Q: The target is a bacterial YgjP-like metallopeptidase domain-containing protein, with this sequence: MSKWKDKYEFKKEVVKYADKLDVTFKRISVRPMSRKWASCSTDGNLNFNDELIEMDKKLGRYVIVHELLHFHYPNHGKLWKSLMRAYLGDYEKLEKQLKSISCR

The starting binder is this nanobody: QVQLVESGGGLVQAGGSLRLSCGASGTTLSDYNVGWYRQASGKQRELVASIAPGGETYYADSVKGRFTISRDNAKNTVYLQMNSLKPEDTAVYYCKANIRIGGGRYVYWGQGTQVTVSS

This is the structural model for those sequences.
């Protein structure tokens, strides 16, 4: 539906969701990555695949919320699923769409 | 014991400015994610601005270009500079600080400071 204007808009949404989800991180990087959409270092540095910038915003938001929630919930249990649905709606559709897209 | 104390609220004319402060005792804010929230009468509390330890910031669309969040680690304080104030900015403003230390998560709220913008 809509696209990201740039990586700065993407990073601002990461900060917004981190605050709302009570997640603390140090820095954000949006950069080329292979075989991953996102990662977090042990130091709290978040990395997001820059291919996300060229996708529908809903897919980027899925990756943001998914990654941030793992700070609190390492498994996809009931609470994790509930929060994913509260923030993203039908997140399972977004997950399927994202899996159909190869990342390099 | 950790406490957050907001200050700097008050009554101001539309178009005016205020600087809110969030000071902490019992901890050092430098490693916290700190957010400013506001709650207008009869409305839900909303995130206005946020700053991460590494300096990344967020602003709600309603305050972009008018409000600036900043951190002064030497003073153990986070500020919200509010310029070009409008009556719709009238609310109680709250500071929230959150951190993860080890496996634990810690979230603290201040008690709030009233900002009233008259037309």
């Amino acid at each position: 539906m809509s696209k990201w204007k740039d990586k700065y808009e993407f990073k601002k949404e990461v900060v917004k969701y981190a605050d709302k989800l009570d997640v603390t991180f140090k820095r954000i990087s949006v950069r080329p990555m292979s075989r991953k959409w996102a990662s977090c270092s042990t130091d709290g540095n978040l990395n997001f695949n820059d291919e996300l910038i060229e996708m529908d915003k809903k897919l980027g938001r899925y990756v943001i919320v998914h990654e941030l929630l793992h700070f609190h919930y390492p498994n996809h249990g009931k609470l994790w699923k509930s929060l994913m649905r509260a923030y993203l709606g039908d997140y399972e559709k977004l997950e399927k769409q994202l899996k159909s897209i190869s990342c390099r | 014991q950790v406490q957050l104390v907001e200050s700097g609220g008050g009554l101001v004319q539309a178009g005016g400015s205020l600087r809110l402060s969030c000071g902490a005792s019992g901890t050092t804010l430098s490693d916290y994610n700190v957010g400013w929230y506001r709650q207008a009468s009869g409305k839900q509390r909303e995130l206005v601005a946020s700053i991460a330890p590494g300096g990344e910031t967020y602003y709600a669309d309603s305050v972009k270009g008018r409000f600036t969040i900043s951190r002064d680690n030497a003073k153990n304080t986070v500020y919200l500079q509010m310029n070009s104030l409008k009556p719709e900015d009238t609310a109680v403003y709250y500071c929230k600080a959150n951190i993860r230390i080890g496996g634990g998560r810690y979230v603290y709220w201040g008690q709030g400071t009233q900002v009233t913008v008259s037309s």

How does it sit?

A: All structures here, and all verdicts on whether a change helps binding, are computed rather than measured. Numbering is sequential along each chain, with no antibody scheme.

The nanobody covers a target helix and the loop and strand that follow it. Its Asn33, Tyr37, Ser50 and Lys96 hydrogen-bond to the target's helical Asp19, and Lys96 forms salt bridges with Asp19 and Asp22. CDR2 lies along the helix, loop and strand, while CDR3 holds the loop at Asp22 and Thr24 and reaches the target's Phe71 and His72.

Q: Is the Y58N mutant predicted to bind less or more avidly than the starting design?

A: Less avidly, so the parent sequence stays. Tyr58, in CDR2, rests against the target's Val15 and Lys16. The mutant has no reliable pose, but a small amide probably cannot cover that stretch of helix as an aromatic ring does.

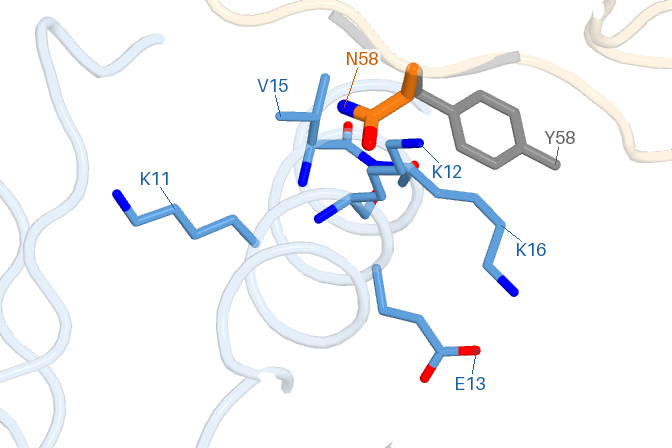
Y58N laid onto the earlier pose near target Val15 and Lys16, with the old side chain gray, the new one orange and target residues blue. Only one of the repeated predictions is pictured each time, with dashes for its possible hydrogen bonds; only those that persist from model to model count as bonds in the text.

Q: Do G54Q and E56W together make the modelled binder stickier?

A: No, less sticky, and both are dropped. In CDR2, Gly54 makes a backbone-to-backbone hydrogen bond with the target's Lys26, and Glu56 touches its Ile28. No trustworthy pose emerges. Losing glycine's flexibility or adding tryptophan's bulk could disturb this strand edge, but the effects cannot be separated.

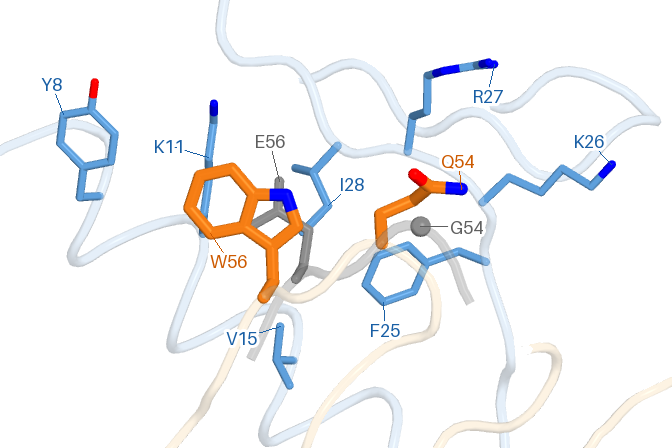
G54Q and E56W near target Lys26, Arg27 and Ile28.

Q: Are Y58M and V107N expected to increase affinity?

A: No, a decrease is expected, so neither is kept. The pair removes the ring over the target's Val15 and Lys16 and makes CDR3's Val107, which touches the target's Asp22, polar. The mutant cannot be placed with confidence, and either change could be responsible.

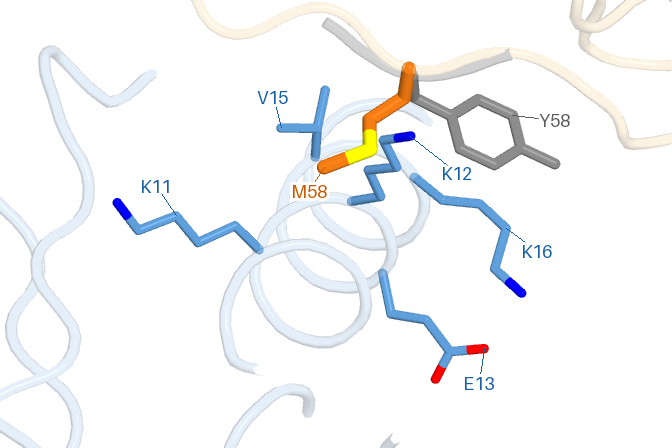
Y58M laid onto the earlier pose near target Val15 and Lys16.

Q: Should P53L bind less or more avidly than the parent sequence?

A: Less avidly, by prediction, so Pro53 stays. This CDR2 residue leans on the target's Thr24. Leucine's placement is uncertain, but proline's rigidity may help position neighbouring Gly54 for its backbone bond.

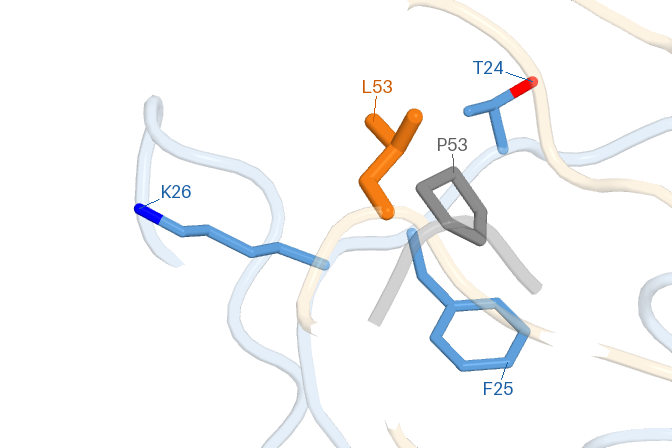
P53L beside target Thr24, Phe25 and Lys26.

Q: Does R100K make the binder stickier in the predictions?

A: No, it is predicted to be less sticky and is discarded. Arg100, in CDR3, lies against the target's Phe71 and hydrogen-bonds to its backbone. Lysine yields no dependable pose. It keeps the charge but lacks the flat guanidinium group, so charge alone seems insufficient here.

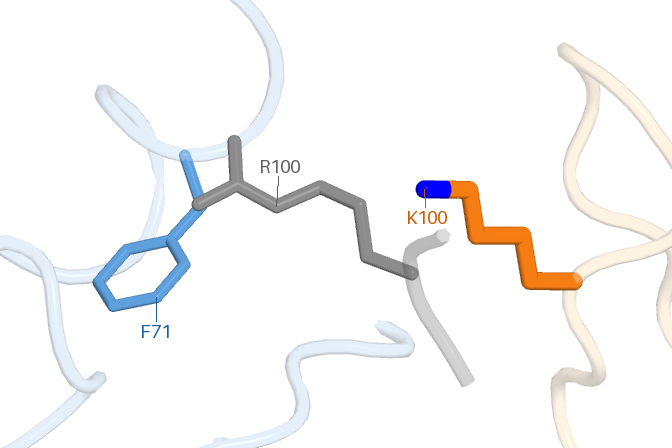
R100K laid onto the earlier pose near target Phe71.

Q: Is R100N expected to increase affinity?

A: Yes, a large increase is expected, and this mutant becomes the parent sequence. Asn100 gives up arginine's contacts with the target's Phe71 and hydrogen-bonds to the backbone of its Thr24 instead. A short, neutral amide seems well suited to fastening CDR3 to the nearby loop, and it has less freedom to lose on binding than arginine or lysine.

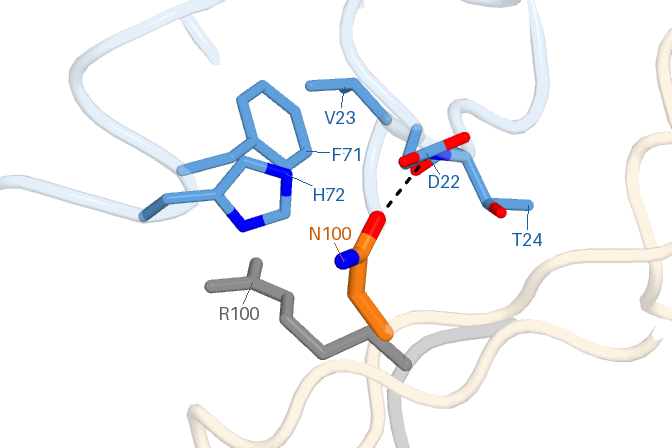
R100N with target Thr24, Phe71 and His72.

Q: Is N33P predicted to bind less or more avidly than this parent sequence?

A: Far less avidly, so it is dropped. Asn33, in CDR1, hydrogen-bonds to the target's Asp19 and touches Thr24. The mutant adopts a different pose, with Pro33 against Ser102 near the target's C-terminus. Proline cannot donate a hydrogen bond and constrains the backbone, which may unsettle the original fit.

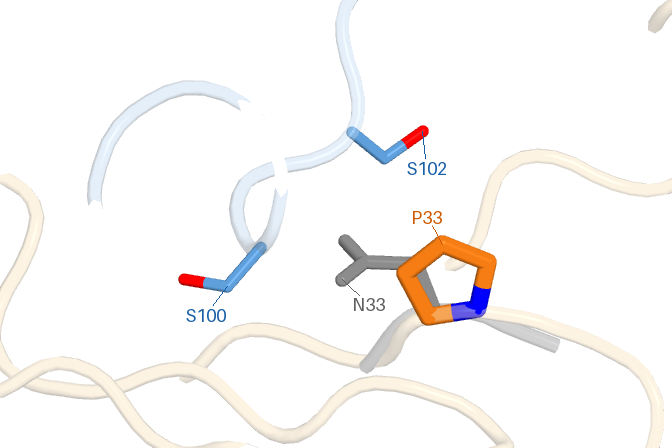
N33P near target Ser100 and Ser102, with the old binder laid onto the new pose.

Q: Does R105K make the modelled binder stickier?

A: Yes, stickier, and it joins R100N in the parent sequence. Arg105, in CDR3, has been touching the target's Asp22 and His72 and hydrogen-bonding to His72 and Tyr73. Lysine keeps only the His72 contact. Elsewhere, the binder's Asn100 settles against Thr24, while its Glu56 loses a salt bridge to Lys11. These contacts do not readily explain the gain.

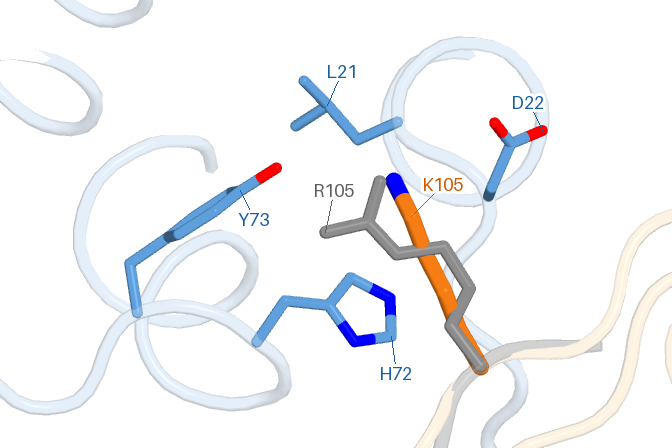
R105K beside target Asp22, His72 and Tyr73.

Q: Is N98H expected to increase affinity?

A: No, a large decrease is expected, and Asn98 stays. This CDR3 side chain hydrogen-bonds to the target's Asp22 backbone and to Thr24. Histidine keeps the main-chain bond to Thr24 but trades the others for a bond to the Val23 backbone, touching Asp19, Asp22 and Val23.

Salt bridges appear from the binder's Glu56 to Lys11 and its Lys105 to Asp22, yet Asn33 loses its bond to Asp19 and Leu47 parts from Lys20. The larger ring probably disturbs the centre of the interface more than peripheral gains can repay.

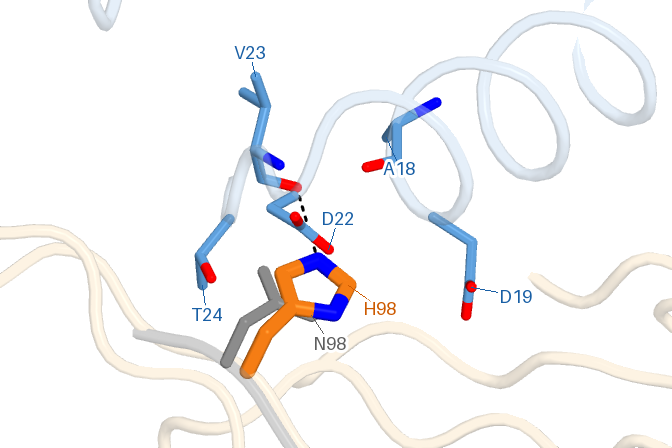
N98H among target Asp19, Asp22, Val23 and Thr24.

Q: With N98H and I99T together, is binding predicted to be less or more avid than for the parent sequence?

A: Far less avid, so neither is kept. His98 sits as before, and the same contacts with the target's Asp19 and Lys20 disappear. CDR3 position 99 only grazes the target's Thr24 as either isoleucine or threonine, so it seems to offer little compensation.

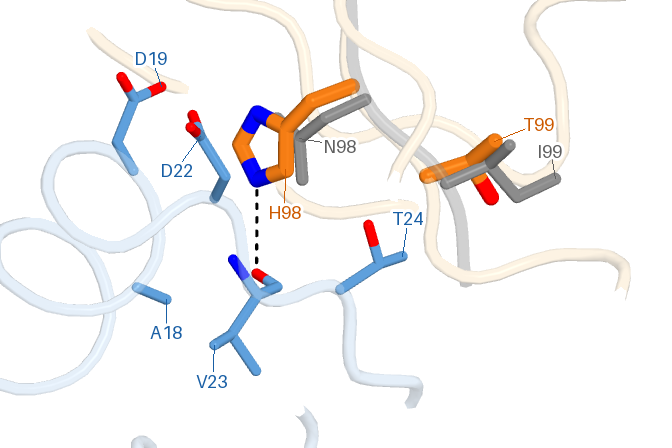
N98H and I99T near target Asp19, Asp22 and Thr24.

Q: Does N98E make the binder stickier in the predictions?

A: No, it is predicted to be far less sticky and is discarded. No convincing pose forms. Glutamate is longer than asparagine, lacks its side-chain hydrogen-bond donor, and would bring negative charge near the target's Asp19 and Asp22. With histidine also faring poorly, the site appears to favor a compact amide.

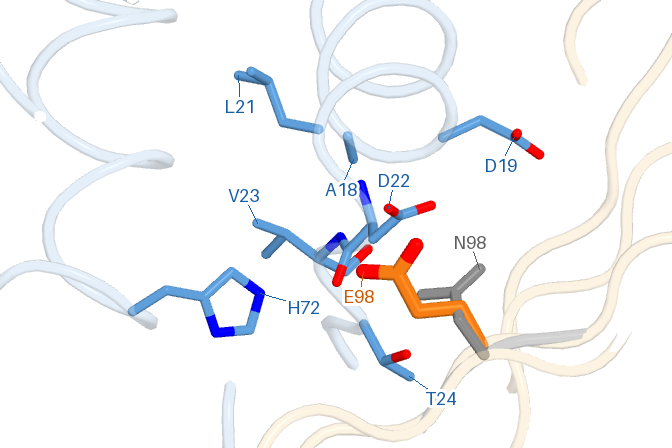
N98E laid onto the earlier pose near target Asp19, Asp22 and Thr24.

Q: Are N33D and Y58L expected to increase affinity?

A: No, a large decrease is expected, so the parent sequence stands. The mutant's pose is unresolved. Aspartate would replace a hydrogen-bond partner of the target's Asp19 with a like charge, while leucine removes the ring over Val15 and Lys16. Both could hurt, and neither can be singled out.

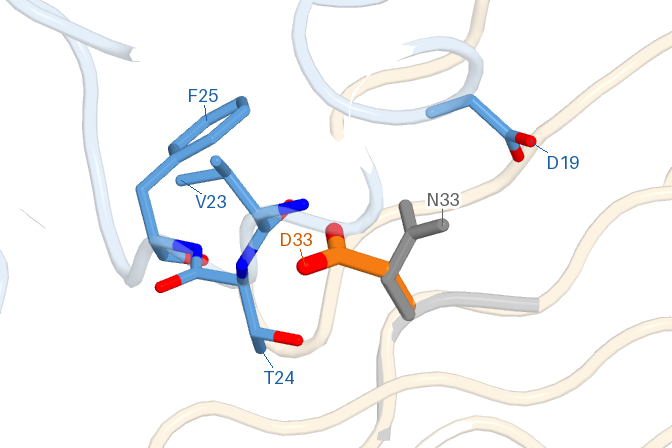
N33D laid onto the earlier pose near target Asp19 and Thr24.

Q: Should N33M with E56D bind less or more avidly than the parent sequence?

A: More avidly, by prediction, and both are carried forward. Met33 gives up the hydrogen bond to the target's Asp19 but nestles against Asp19, Thr24 and Phe25. Where Glu56 touches the target's Phe25 and Ile28, Asp56 touches Ile28 and hydrogen-bonds to its backbone. The binder's Ile99 also gains a backbone bond to Thr24. This mutant alone cannot show which change matters.

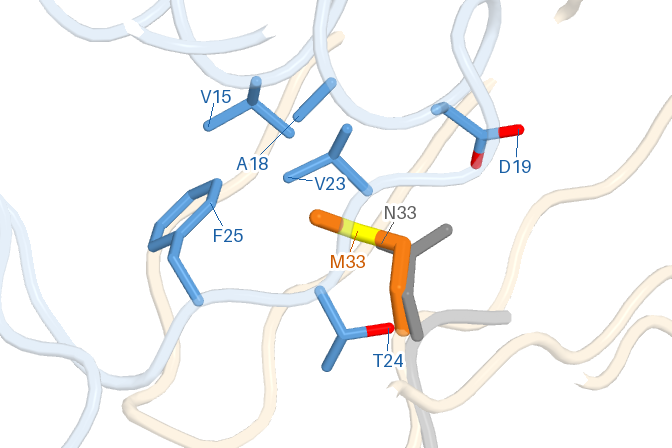
N33M among target Asp19, Thr24 and Phe25.

Q: Does reverting with D56E make the modelled binder stickier?

A: No, about equally sticky, so Asp56 stays. Glutamate exchanges the bond to the target's Ile28 backbone for a salt bridge with Lys11 and contact with Phe25, while still touching Ile28. Since either acid serves, the preceding gain probably comes mainly from Met33, whose flexible, nonpolar chain can fill the space between the target's helix and loop.

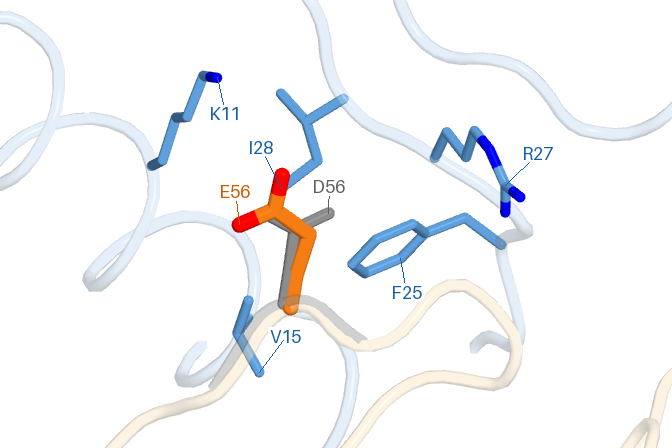
D56E near target Lys11, Phe25 and Ile28.

Q: Is A52T expected to increase affinity?

A: No, a decrease is expected, and Ala52 remains. This CDR2 residue touches the target's Phe25. Threonine keeps that contact, reaches Val15 and hydrogen-bonds to the Lys26 backbone. However, the binder's Met33 leaves Phe25 for Val15 and Ala18. The branched side chain may be crowding methionine out of a better position.

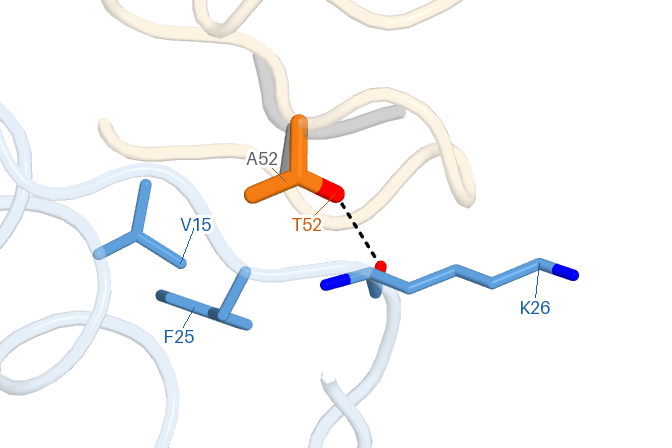
A52T with target Val15, Phe25 and Lys26.

Q: Is D31S predicted to bind less or more avidly than the parent sequence?

A: About equally avidly, and it is not adopted. Both aspartate and serine at this CDR1 position merely brush the target's Thr24, so the charge probably matters little.

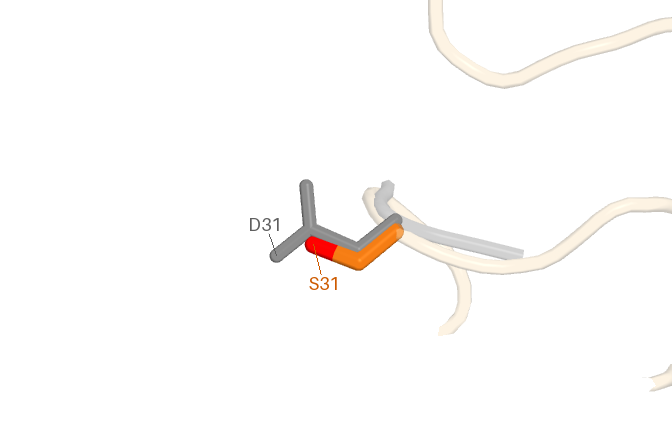
D31S, with no target residue close enough to be drawn.

Q: Does S50D make the binder stickier in the predictions?

A: No, it is predicted to be far less sticky, so Ser50 stays. This CDR2 hydroxyl sits against the target's Asp19 and hydrogen-bonds to it. The mutant finds no credible pose, plausibly because two carboxylates would repel each other in the heart of the interface.

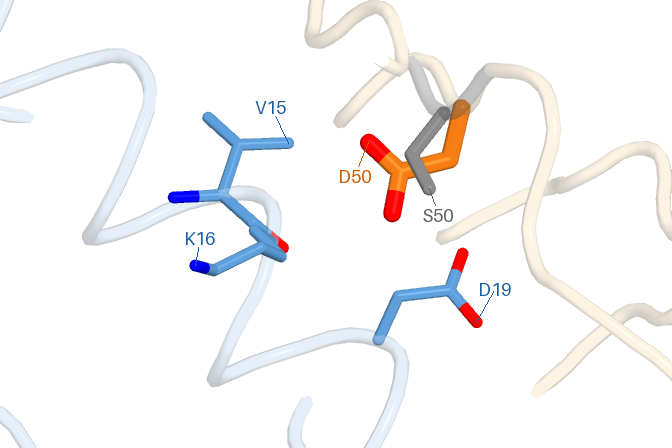
S50D laid onto the earlier pose near target Val15, Lys16 and Asp19.

Q: Is M33A expected to increase affinity?

A: No, a large decrease is expected, and Met33 is retained. There is no reliable pose to inspect. Alanine presumably offers neither methionine's reach across the target's Asp19, Thr24 and Phe25 nor asparagine's hydrogen bond, so being nonpolar is not enough.

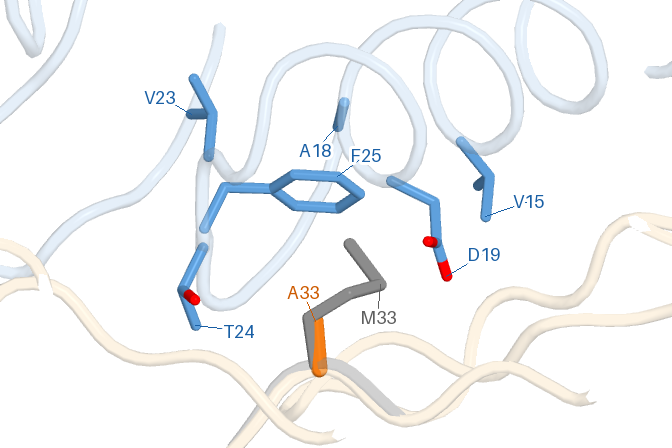
M33A laid onto the earlier pose near target Asp19, Thr24 and Phe25.

Q: Should D56Y with K105Y bind less or more avidly than the parent sequence?

A: Far less avidly, by prediction, so both are dropped. Asp56 holds the target's Ile28, and in this parent sequence Lys105 touches its Asp22 and His72. The mutant cannot be confidently placed. Bulky rings replace charged side chains at both flanks of the interface, and either could cause the loss.

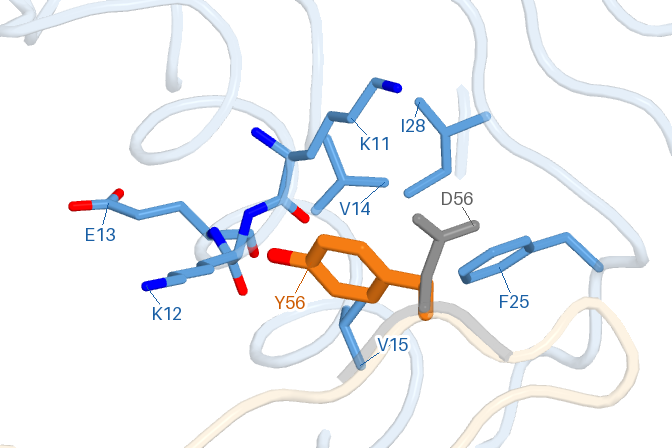
D56Y laid onto the earlier pose near target Lys11, Phe25 and Ile28.

Q: Which design comes out best overall?

A: The one carrying N33M, E56D, R100N and R105K. It is predicted to bind far better than the start, with a confidently modelled interface. Its sequence is: QVQLVESGGGLVQAGGSLRLSCGASGTTLSDYMVGWYRQASGKQRELVASIAPGGDTYYADSVKGRFTISRDNAKNTVYLQMNSLKPEDTAVYYCKANINIGGGKYVYWGQGTQVTVSS

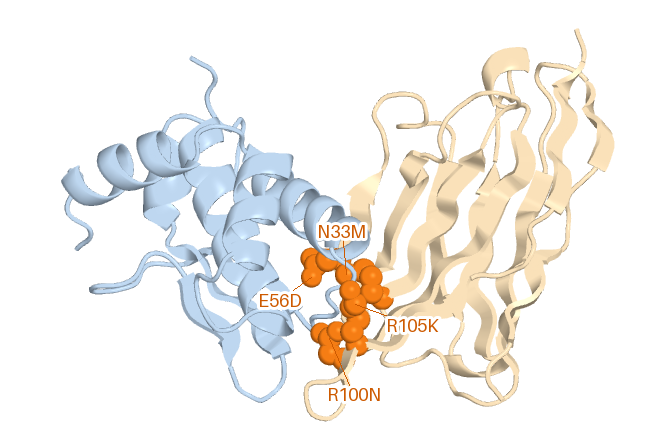
The final complex, with the target pale blue, the binder pale orange and side chains that differ from the start as orange spheres.

Q: What does this target want from a binder?

A: The predictions favor a close fit around the target's Asp19 and its loop from Asp22 to Lys26. The binder's Tyr37, Ser50 and Lys96 supply hydrogen bonds and positive charge to Asp19, though only Ser50 is tested. Compact amides at binder positions 98 and 100, helped by the Ile99 backbone, hold Thr24. A long, flexible, nonpolar methionine at 33 reaches Phe25, with a small alanine at 52 apparently leaving it room.

They also favor keeping the binder's Pro53 beside the loop and Tyr58 over the helix, and Gly54 keeps its backbone bond to Lys26. Lysine is preferred to arginine at 105, either acid serves at 56, and position 31 accepts aspartate or serine.

They disfavor negative charge beside the target's Asp19 and Asp22, larger side chains at binder positions 52 and 98, and proline or alanine at 33. Every mutant with a new aromatic ring at 56 also fares worse, though always alongside another change. Extra hydrogen bonds or salt bridges seem not to pay when they disturb the central fit.